# Mutations in a minibinder against a Sphingomonadaceae polymerization/export protein

The target was a polymerization/export protein from Sphingomonadaceae.

Target sequence: MTATVPPVSQYRVNPGDDLDVFVWGEERMQRSVRVQPDGTFSFPLAGTIKAMGRNVTDIAADIRERIAVNYRSTAPDVTVSVRDATGLRFFVVGKVRTPGSFSSGSAVNILQALSMAGGAAEFADISNAVILRQTPSGQIVEPVQLNTVLKGGRALKAGSLSRPLPMLMSGDVLVIP

Starting binder: SEKERIMESIIEFLRGAMEEAVEEEPLDEEEMERLYEFMRGYARILARIFGFSDSEYRELERRLEEAFERLRRRRRR

Modelled complex:
């Protein structure tokens, strides 16, 4: 059972997601697409769609609007759905024991991601770790600040962390220098 | 060397990401160029993070270009 796919109206599309696009009455336009690393995909007659950060209902409406110029009357209904996903997909690069591509059926924080990559390698600079993330407004570099969590023995008093660990999103790249 | 291992890790990431991007549906030439330029952006950021010299950065870009061209040739066949 794939966990963590929220209801259609709540889920926001990420890079790497597979989407099924159905155009009612136009079987030749029906296809599956993959959201590219930059958060977009292309669709016939609609051009390049900025998909990341949007729910499938909004994406479907955008496609319908763009193809509408090709119809004399009401454009056909468009349905977009997220194909059953294997869950979160991300990458770990740099000084870790097993760099590569990873997937999880559930949410993953940066410590879990590091553990999945076999932990830090010799001479890793975990205090300067970052996440490379595509957002709708562009590509960003997020500092992880793992050092404050791991060195914060004072902040790890009984039963608490001083701040929540950053969570990974699909398409993220965790970089351990 | 350590820098060579890091460079291979970066290239493996970039190559793998490009391969995943074209897995579901073929991309046209414009889409392929957008993909390539996006990956070059990541290569630039990673080179800075790992402190690559100019010559190491040129080598990283050369390897990325080779990986991209191999991917393009496979898609045309």
């Amino acid at each position: 059972m794939t966990a963590t796919v929220p209801p259609v109206s709540q889920y926001r599309v990420n890079p790497g997601d597979d989407l099924d696009v159905f155009v009612w009455g136009e079987e030749r336009m029906q296809r599956s697409v993959r959201v590219q690393p930059d958060g977009t995909f292309s669709f016939p007659l609609a051009g390049t769609i900025k998909a990341m950060g949007r729910n499938v209902t909004d994406i479907a409406a955008d496609i319908r609007e763009r193809i509408a110029v090709n119809y004399r009357s009401t454009a056909p209904d468009v349905t977009v759905s997220v194909r059953d996903a294997t869950g979160l997909r991300f990458f770990v690069v740099g000084k870790v024991r097993t760099p590569g591509s990873f997937s999880s059926g559930s949410a993953v924080n940066i410590l879990q991601a590091l553990s999945m990559a076999g932990g830090a390698a010799e001479f890793a600079d975990i205090s300067n770790a970052v996440i490379l993330r595509q957002t709708p407004s562009g590509q960003i570099v997020e500092p992880v600040q793992l050092n404050t969590v791991l060195k914060g023995g004072r902040a790890l008093k009984a039963g608490s962390l001083s701040r929540p660990l950053p969570m990974l999103m699909s398409g993220d790249v965790l970089v351990i220098p | 060397s350590e820098k060579e291992r890091i460079m291979e890790s970066i290239i493996e990431f970039l190559r793998g990401a490009m391969e995943e991007a074209v897995e579901e549906e073929p991309l046209d030439e414009e889409e392929m160029e957008r993909l390539y330029e996006f990956m070059r952006g990541y290569a630039r950021i990673l080179a800075r993070i790992f402190g690559f010299s100019d010559s190491e950065y040129r080598e990283l870009e050369r390897r990325l270009e080779e990986a991209f061209e191999r991917l393009r040739r496979r898609r045309r066949r």

All structures and binding effects described here were computed, and none was measured.

(1) E31Y+I45L yielded a binder predicted to grip the target less firmly than the starting design, the initial running best. In binder helix 2, E31 had hydrogen-bonded to target S42, whereas the tyrosine lay against target Q36. The leucine at position 45 left target L132 for Q139 and V141. The backbone hydrogen bond from binder A21 to target Q36 also disappeared. Losing both polar and hydrophobic contacts probably contributed, although the two mutations could not be separated.

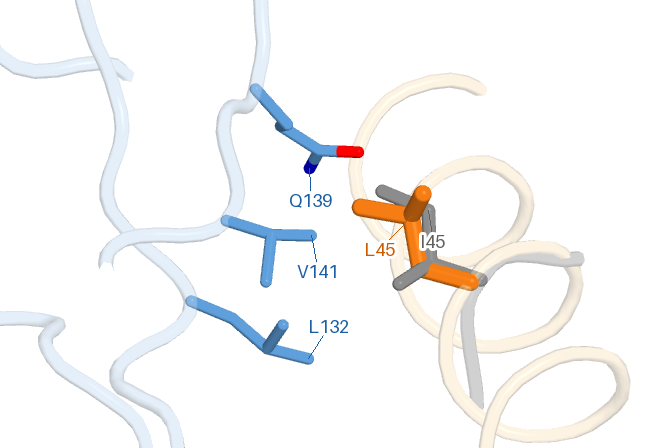
I45L beside target L132, Q139 and V141, with the old side chain in gray, the new one in orange and target residues in blue. Each close-up shows one of several predicted models, with close polar atoms joined by dashes; the text counts only contacts that most of the models share.

(2) When Y42F+I49V was made, predicted binding went down sharply. In helix 2, Y42 had rested against target L132, Q139 and V173, and I49 against target V175 and P177. The mutations removed only a hydroxyl and a methylene group, yet the mutant could not be placed reliably on the target, so the cause remained uncertain.

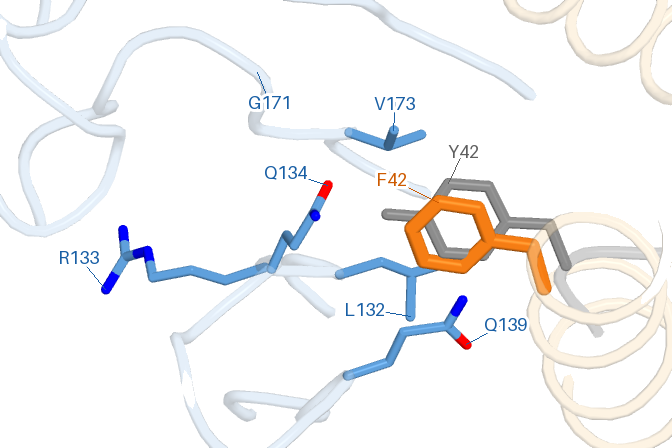
Y42F with target L132, Q134, Q139 and V173.

(3) Carrying E31N+F50V, the binder was expected to attach much less firmly. F50, in helix 2, had covered target G94, V175, I176 and P177, and E31 had bonded to target S42. Both replacements were shorter, and valine plausibly could not span the same nonpolar patch. With no dependable model of the bound mutant, this remained an inference.

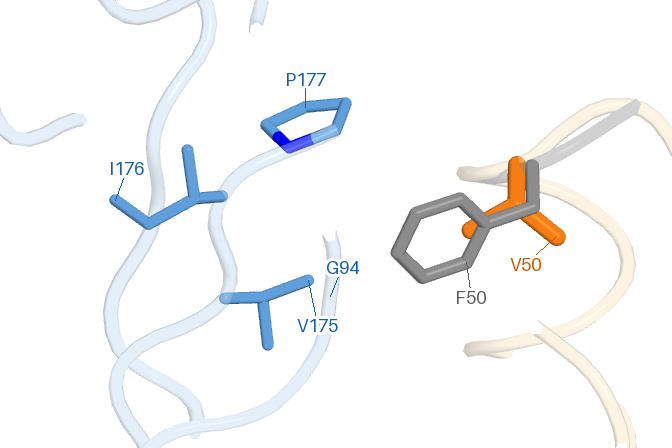
F50V laid onto the earlier design's pose, with target G94, V175, I176 and P177.

(4) For the E12T+E25D mutant, computed binding was stronger than that of the running best. Position 12, in helix 1, made no lasting contact with the target as either residue. In the loop between the binder's helices, D25 kept the salt bridge to target R31 that E25 had made. The contacts therefore did not explain the gain. Both mutations were carried forward.

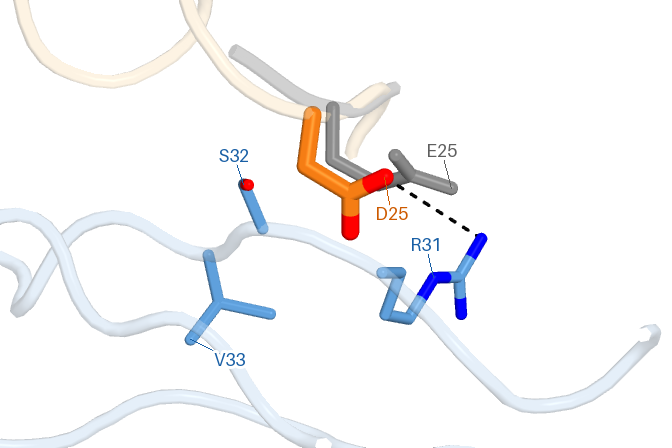
E25D with target R31, S32 and V33.

(5) L14F+G16D+E20M+D25R yielded a binder predicted to hold the target more firmly. In helix 1, G16 had made no stable contact, but D16 touched target F91 and hydrogen-bonded to the side chain and backbone of target S101. M20 gave up the glutamate's bond to S101, kept its backbone bond to target R34, and lay along target R89 and F91. R25 lost the salt bridge to target R31, and position 14 stayed off the interface. One reading was that aspartate took over the polar role while methionine better suited the neighboring aromatic ring. This mutant became the running best.

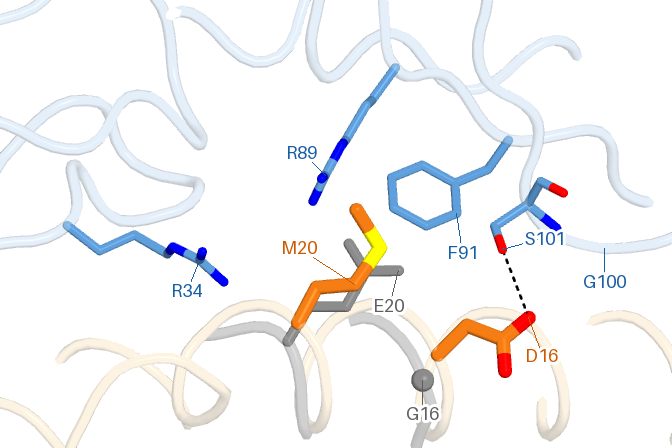
E20M and G16D with target R34, R89, F91 and S101.

(6) With E24Q+L27P+F38Y+G41I, predicted binding went down. In the binder's loop, Q24 removed a likely repulsion with target D18 but also the salt bridge to target R83, and P27 lost the leucine's contact with target Q36. In helix 2, Y38 no longer lay on target P37 and D38, while I41 reached target Q139. The backbone bonds from binder M20 and A21 to target R34 and Q36 also broke, and these losses apparently outweighed the new contact.

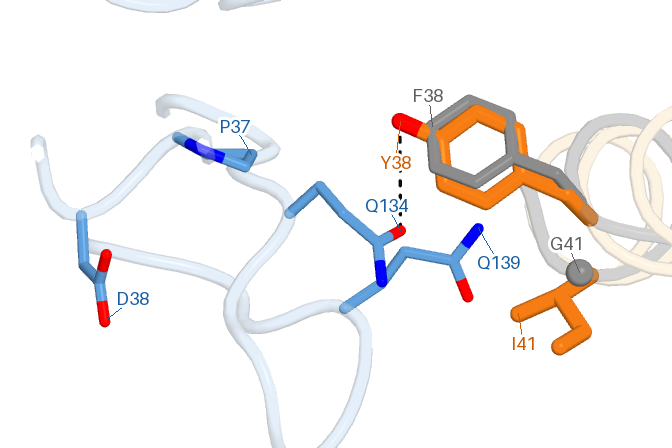
F38Y and G41I with target P37, D38, Q134 and Q139.

(7) Carrying I11M+Y42K, the binder was expected to attach more firmly. Position 11, in helix 1, had no persistent target contact before or after. Y42 had touched target L132, Q139 and V173 and bonded to the backbone of target Q134, whereas K42 touched only Q139 and hydrogen-bonded to it. A flexible, polar side chain may have suited that glutamine, but the reduced contacts did not account well for the improvement. Both mutations joined the running best.

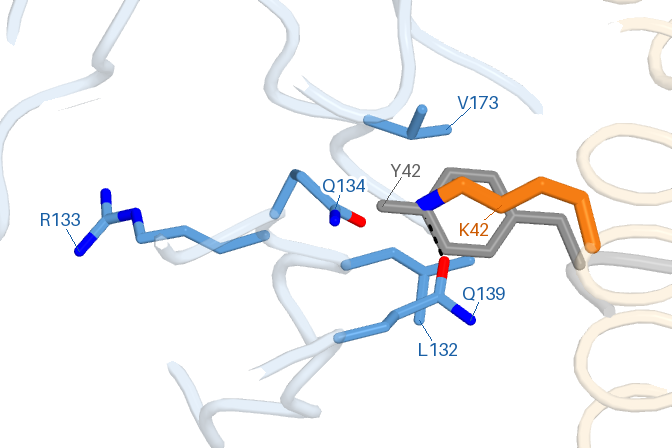
Y42K with target L132, Q134, Q139 and V173.

(8) The S9H+F13L+A21G+R25M mutant had far weaker modelled binding than the running best. In helix 1, H9 lost the serine's hydrogen bond to the backbone of target G94. L13 still met target F91, V93 and V173, though without an aromatic ring. G21 kept its backbone bond to target Q36 but lost contact with target P37. In the loop, M25 could not replace the arginine's bond to the backbone of target S32. Several small losses may have added up, perhaps worsened by glycine's tendency to loosen helices.

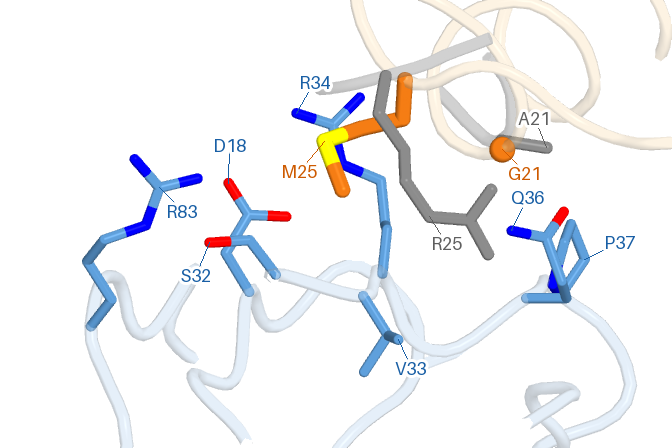
R25M and A21G with target S32, V33, R34, Q36 and P37.

(9) E31D+R34A yielded a binder with a much weaker predicted grip. In helix 2, E31 had bonded to the backbone of target S42, and binder R34 had formed a salt bridge with target D38. Neither shorter replacement kept a stable contact. Binder M20 and A21 also lost their backbone bonds, which suggested that the long, charged side chains helped seat the end of helix 1.

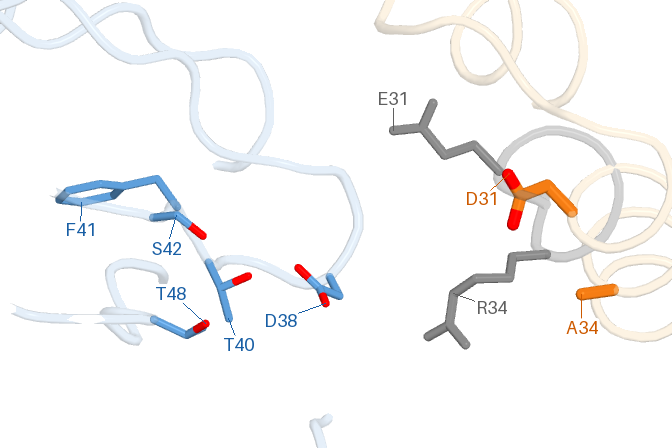
E31D and R34A with target D38, T40, S42 and T48.

(10) When R25I+L46S was introduced, predicted binding fell steeply. In the loop, I25 touched target R34 in place of the arginine's contacts with target S32 and V33, and binder E23 lost its salt bridge to target R34. In helix 2, L46 had sat against target L132 and V175, which S46 only grazed. A small polar residue was probably a poor match for these hydrocarbon side chains, though the loop change may have shared the cost.

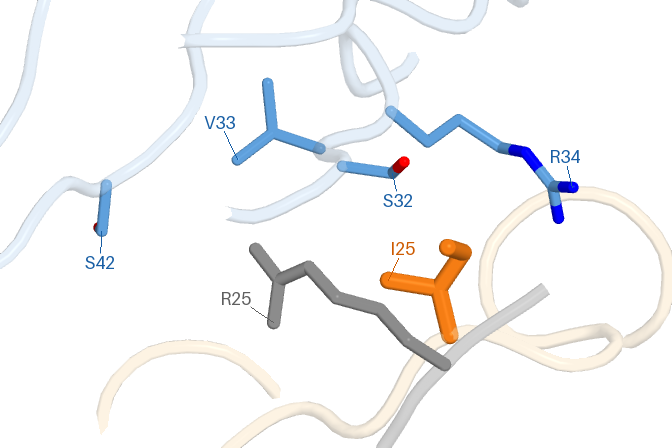
R25I with target S32, V33, R34 and S42.

(11) Carrying F13N+E31F, the binder was expected to attach far less firmly. N13 stayed beside target F91 and V93 but no longer reached target V173, leaving a polar amide on a hydrophobic surface. F31, like the earlier tyrosine, turned from target S42 to Q36, and binder A21 again lost its bond to Q36. A ring at position 31 may thus have disturbed that backbone pairing.

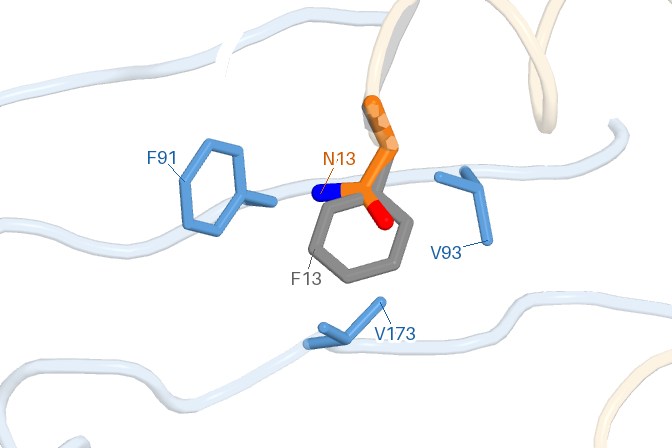
F13N with target F91, V93 and V173.

(12) Computed binding of the E23K+R34M mutant was far below that of the running best. E23, at the end of helix 1, had formed a salt bridge with target R34, and the like-charged lysine made no lasting contact. Binder M34 touched target P37 and D38 but could not pair with the aspartate's charge. The backbone bonds of binder M20 and A21 were lost as well. Removing charge pairing on both helices was the likely cause.

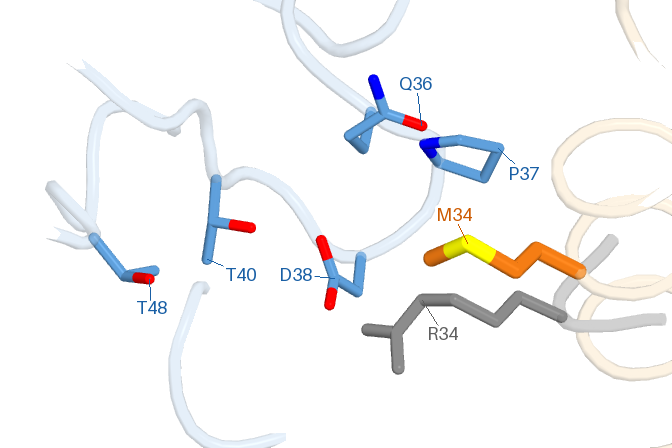
Binder mutation R34M with target Q36, P37, D38 and T40.

(13) E19N+A21P+L27Y+F38E yielded a binder predicted to grip less firmly. Position 19 remained off the interface. P21 lost the alanine's contacts with target Q36 and P37, and Y27 lost the leucine's contact with Q36. E38 moved from target P37 and D38 toward Q134 and Q139. Proline lacks a backbone NH and distorts helices, which could explain why nearby binder M20 and E23 also released target R34.

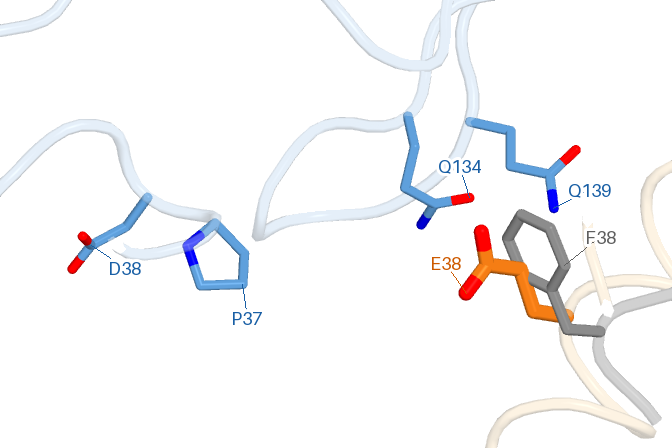
F38E with target P37, D38, Q134 and Q139.

(14) With M39L+F50D, predicted binding dropped markedly. In helix 2, L39 made fuller contact with target P37 than the methionine had. D50, however, only brushed target V175 and P177 and no longer reached G94 or I176. Binder E31 also lost its bond to target S42. Putting a short, charged side chain on a nonpolar patch was the more plausible source of the loss.

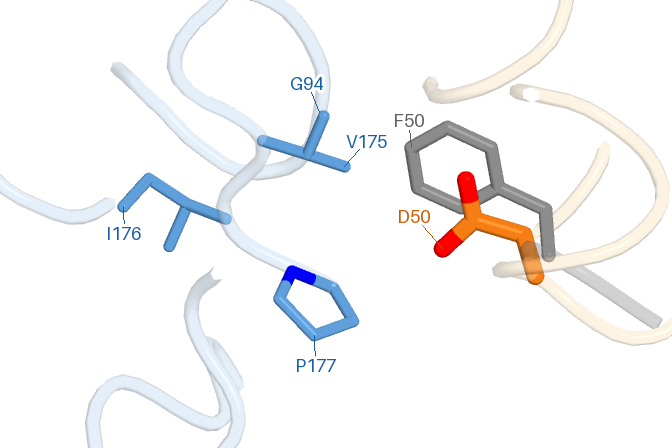
F50D with target G94, V175, I176 and P177.

(15) Carrying F38M+F50W, the binder was expected to attach much more weakly. W50 kept the phenylalanine's partners and added target V93, while M38 left target P37 and D38 for Q134 and Q139. The binder shifted on the target, and its M20 and A21 lost their backbone bonds. The larger ring may have displaced it, although those bonds had also broken in a mutant that changed F38 and kept F50.

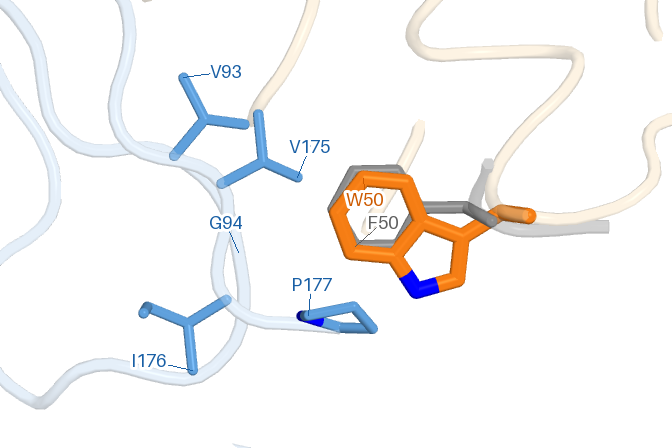
F50W with target V93, G94, V175, I176 and P177.

(16) The E2Q+L35W+F38K+I45N mutant showed far weaker modelled binding than the running best. Q2, at the start of helix 1, still touched target K95 but lost the salt bridge. In helix 2, W35 and K38 both left target P37, as did A21 in helix 1. N45 stayed against target L132 and added a hydrogen bond to target Q139. The new polar contact apparently could not offset the loss of the nonpolar cluster around P37 and the backbone bonds of binder M20 and A21.

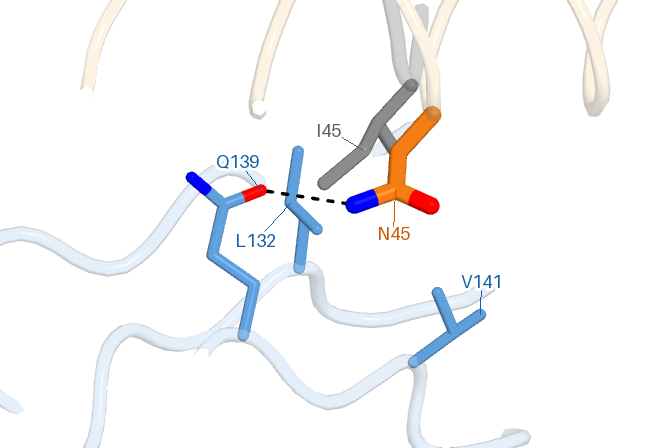
I45N with target L132, Q139 and V141.

(17) R34I+I45T yielded a binder whose predicted grip was much looser. Binder I34 had no stable contact to replace the salt bridge with target D38. T45 remained on target L132 and bonded to target Q139. The binder moved, and its M20 and A21 lost their backbone bonds, as in the earlier mutants lacking this arginine. That recurrence pointed toward position 34 without clearing position 45.

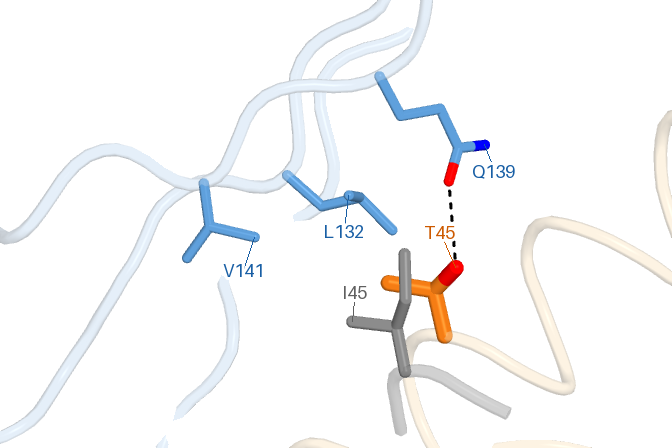
I45T with target L132, Q139 and V141.

(18) When R25H+R34V was made, predicted binding declined substantially. H25 only skimmed target R34, without the arginine's contacts to target S32 and V33. Binder V34 left target D38 unpaired, and the backbone bonds of binder M20 and A21 broke again. Neither shorter side chain seemed able to replace an arginine's reach and charge.

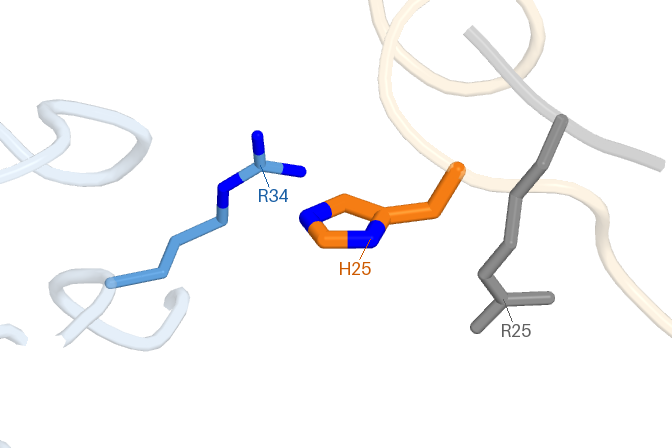
R25H with target R34, the old binder laid onto the new pose.

The best design overall was mutant 7, which carried I11M+E12T+L14F+G16D+E20M+E25R+Y42K relative to the start. It was predicted to bind far better than the starting design, and its interface was modelled with confidence.

Final binder: SEKERIMESIMTFFRDAMEMAVEERPLDEEEMERLYEFMRGKARILARIFGFSDSEYRELERRLEEAFERLRRRRRR

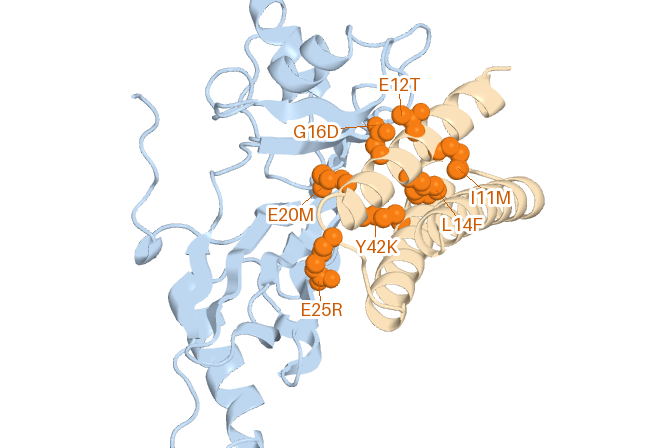
The final complex, with the target in pale blue, the binder in pale orange and the side chains that differ from the start as orange spheres.

Because every mutant combined mutations, preferences at single positions remained inferences. The predictions favored hydrophobic coverage of the target's strands: binder F13 on target F91, V93 and V173, binder I45, L46 and I49 on target L132 and V175, and binder F50 on target G94, V175, I176 and P177. Mutants with smaller or polar residues at these positions fared worse, as did the one with tryptophan at 50.

They also favored keeping the backbone bonds from binder M20 and A21 to target R34 and Q36, with binder A21, L35 and F38 gathered around target P37. The favored polar pairings were binder R34 with target D38, binder E23 and E24 with target R34 and R83, and binder E31 with target S42. Binder D16 beside target S101 and K42 beside target Q139 arrived in improved mutants, and position 25 held a charged residue in every running best. The changes to avoid, by these predictions, were nonpolar residues at binder position 34, rings or shorter side chains at 31, glycine or proline at 21, and gains near target Q139 made at the expense of contacts around Q36 and P37.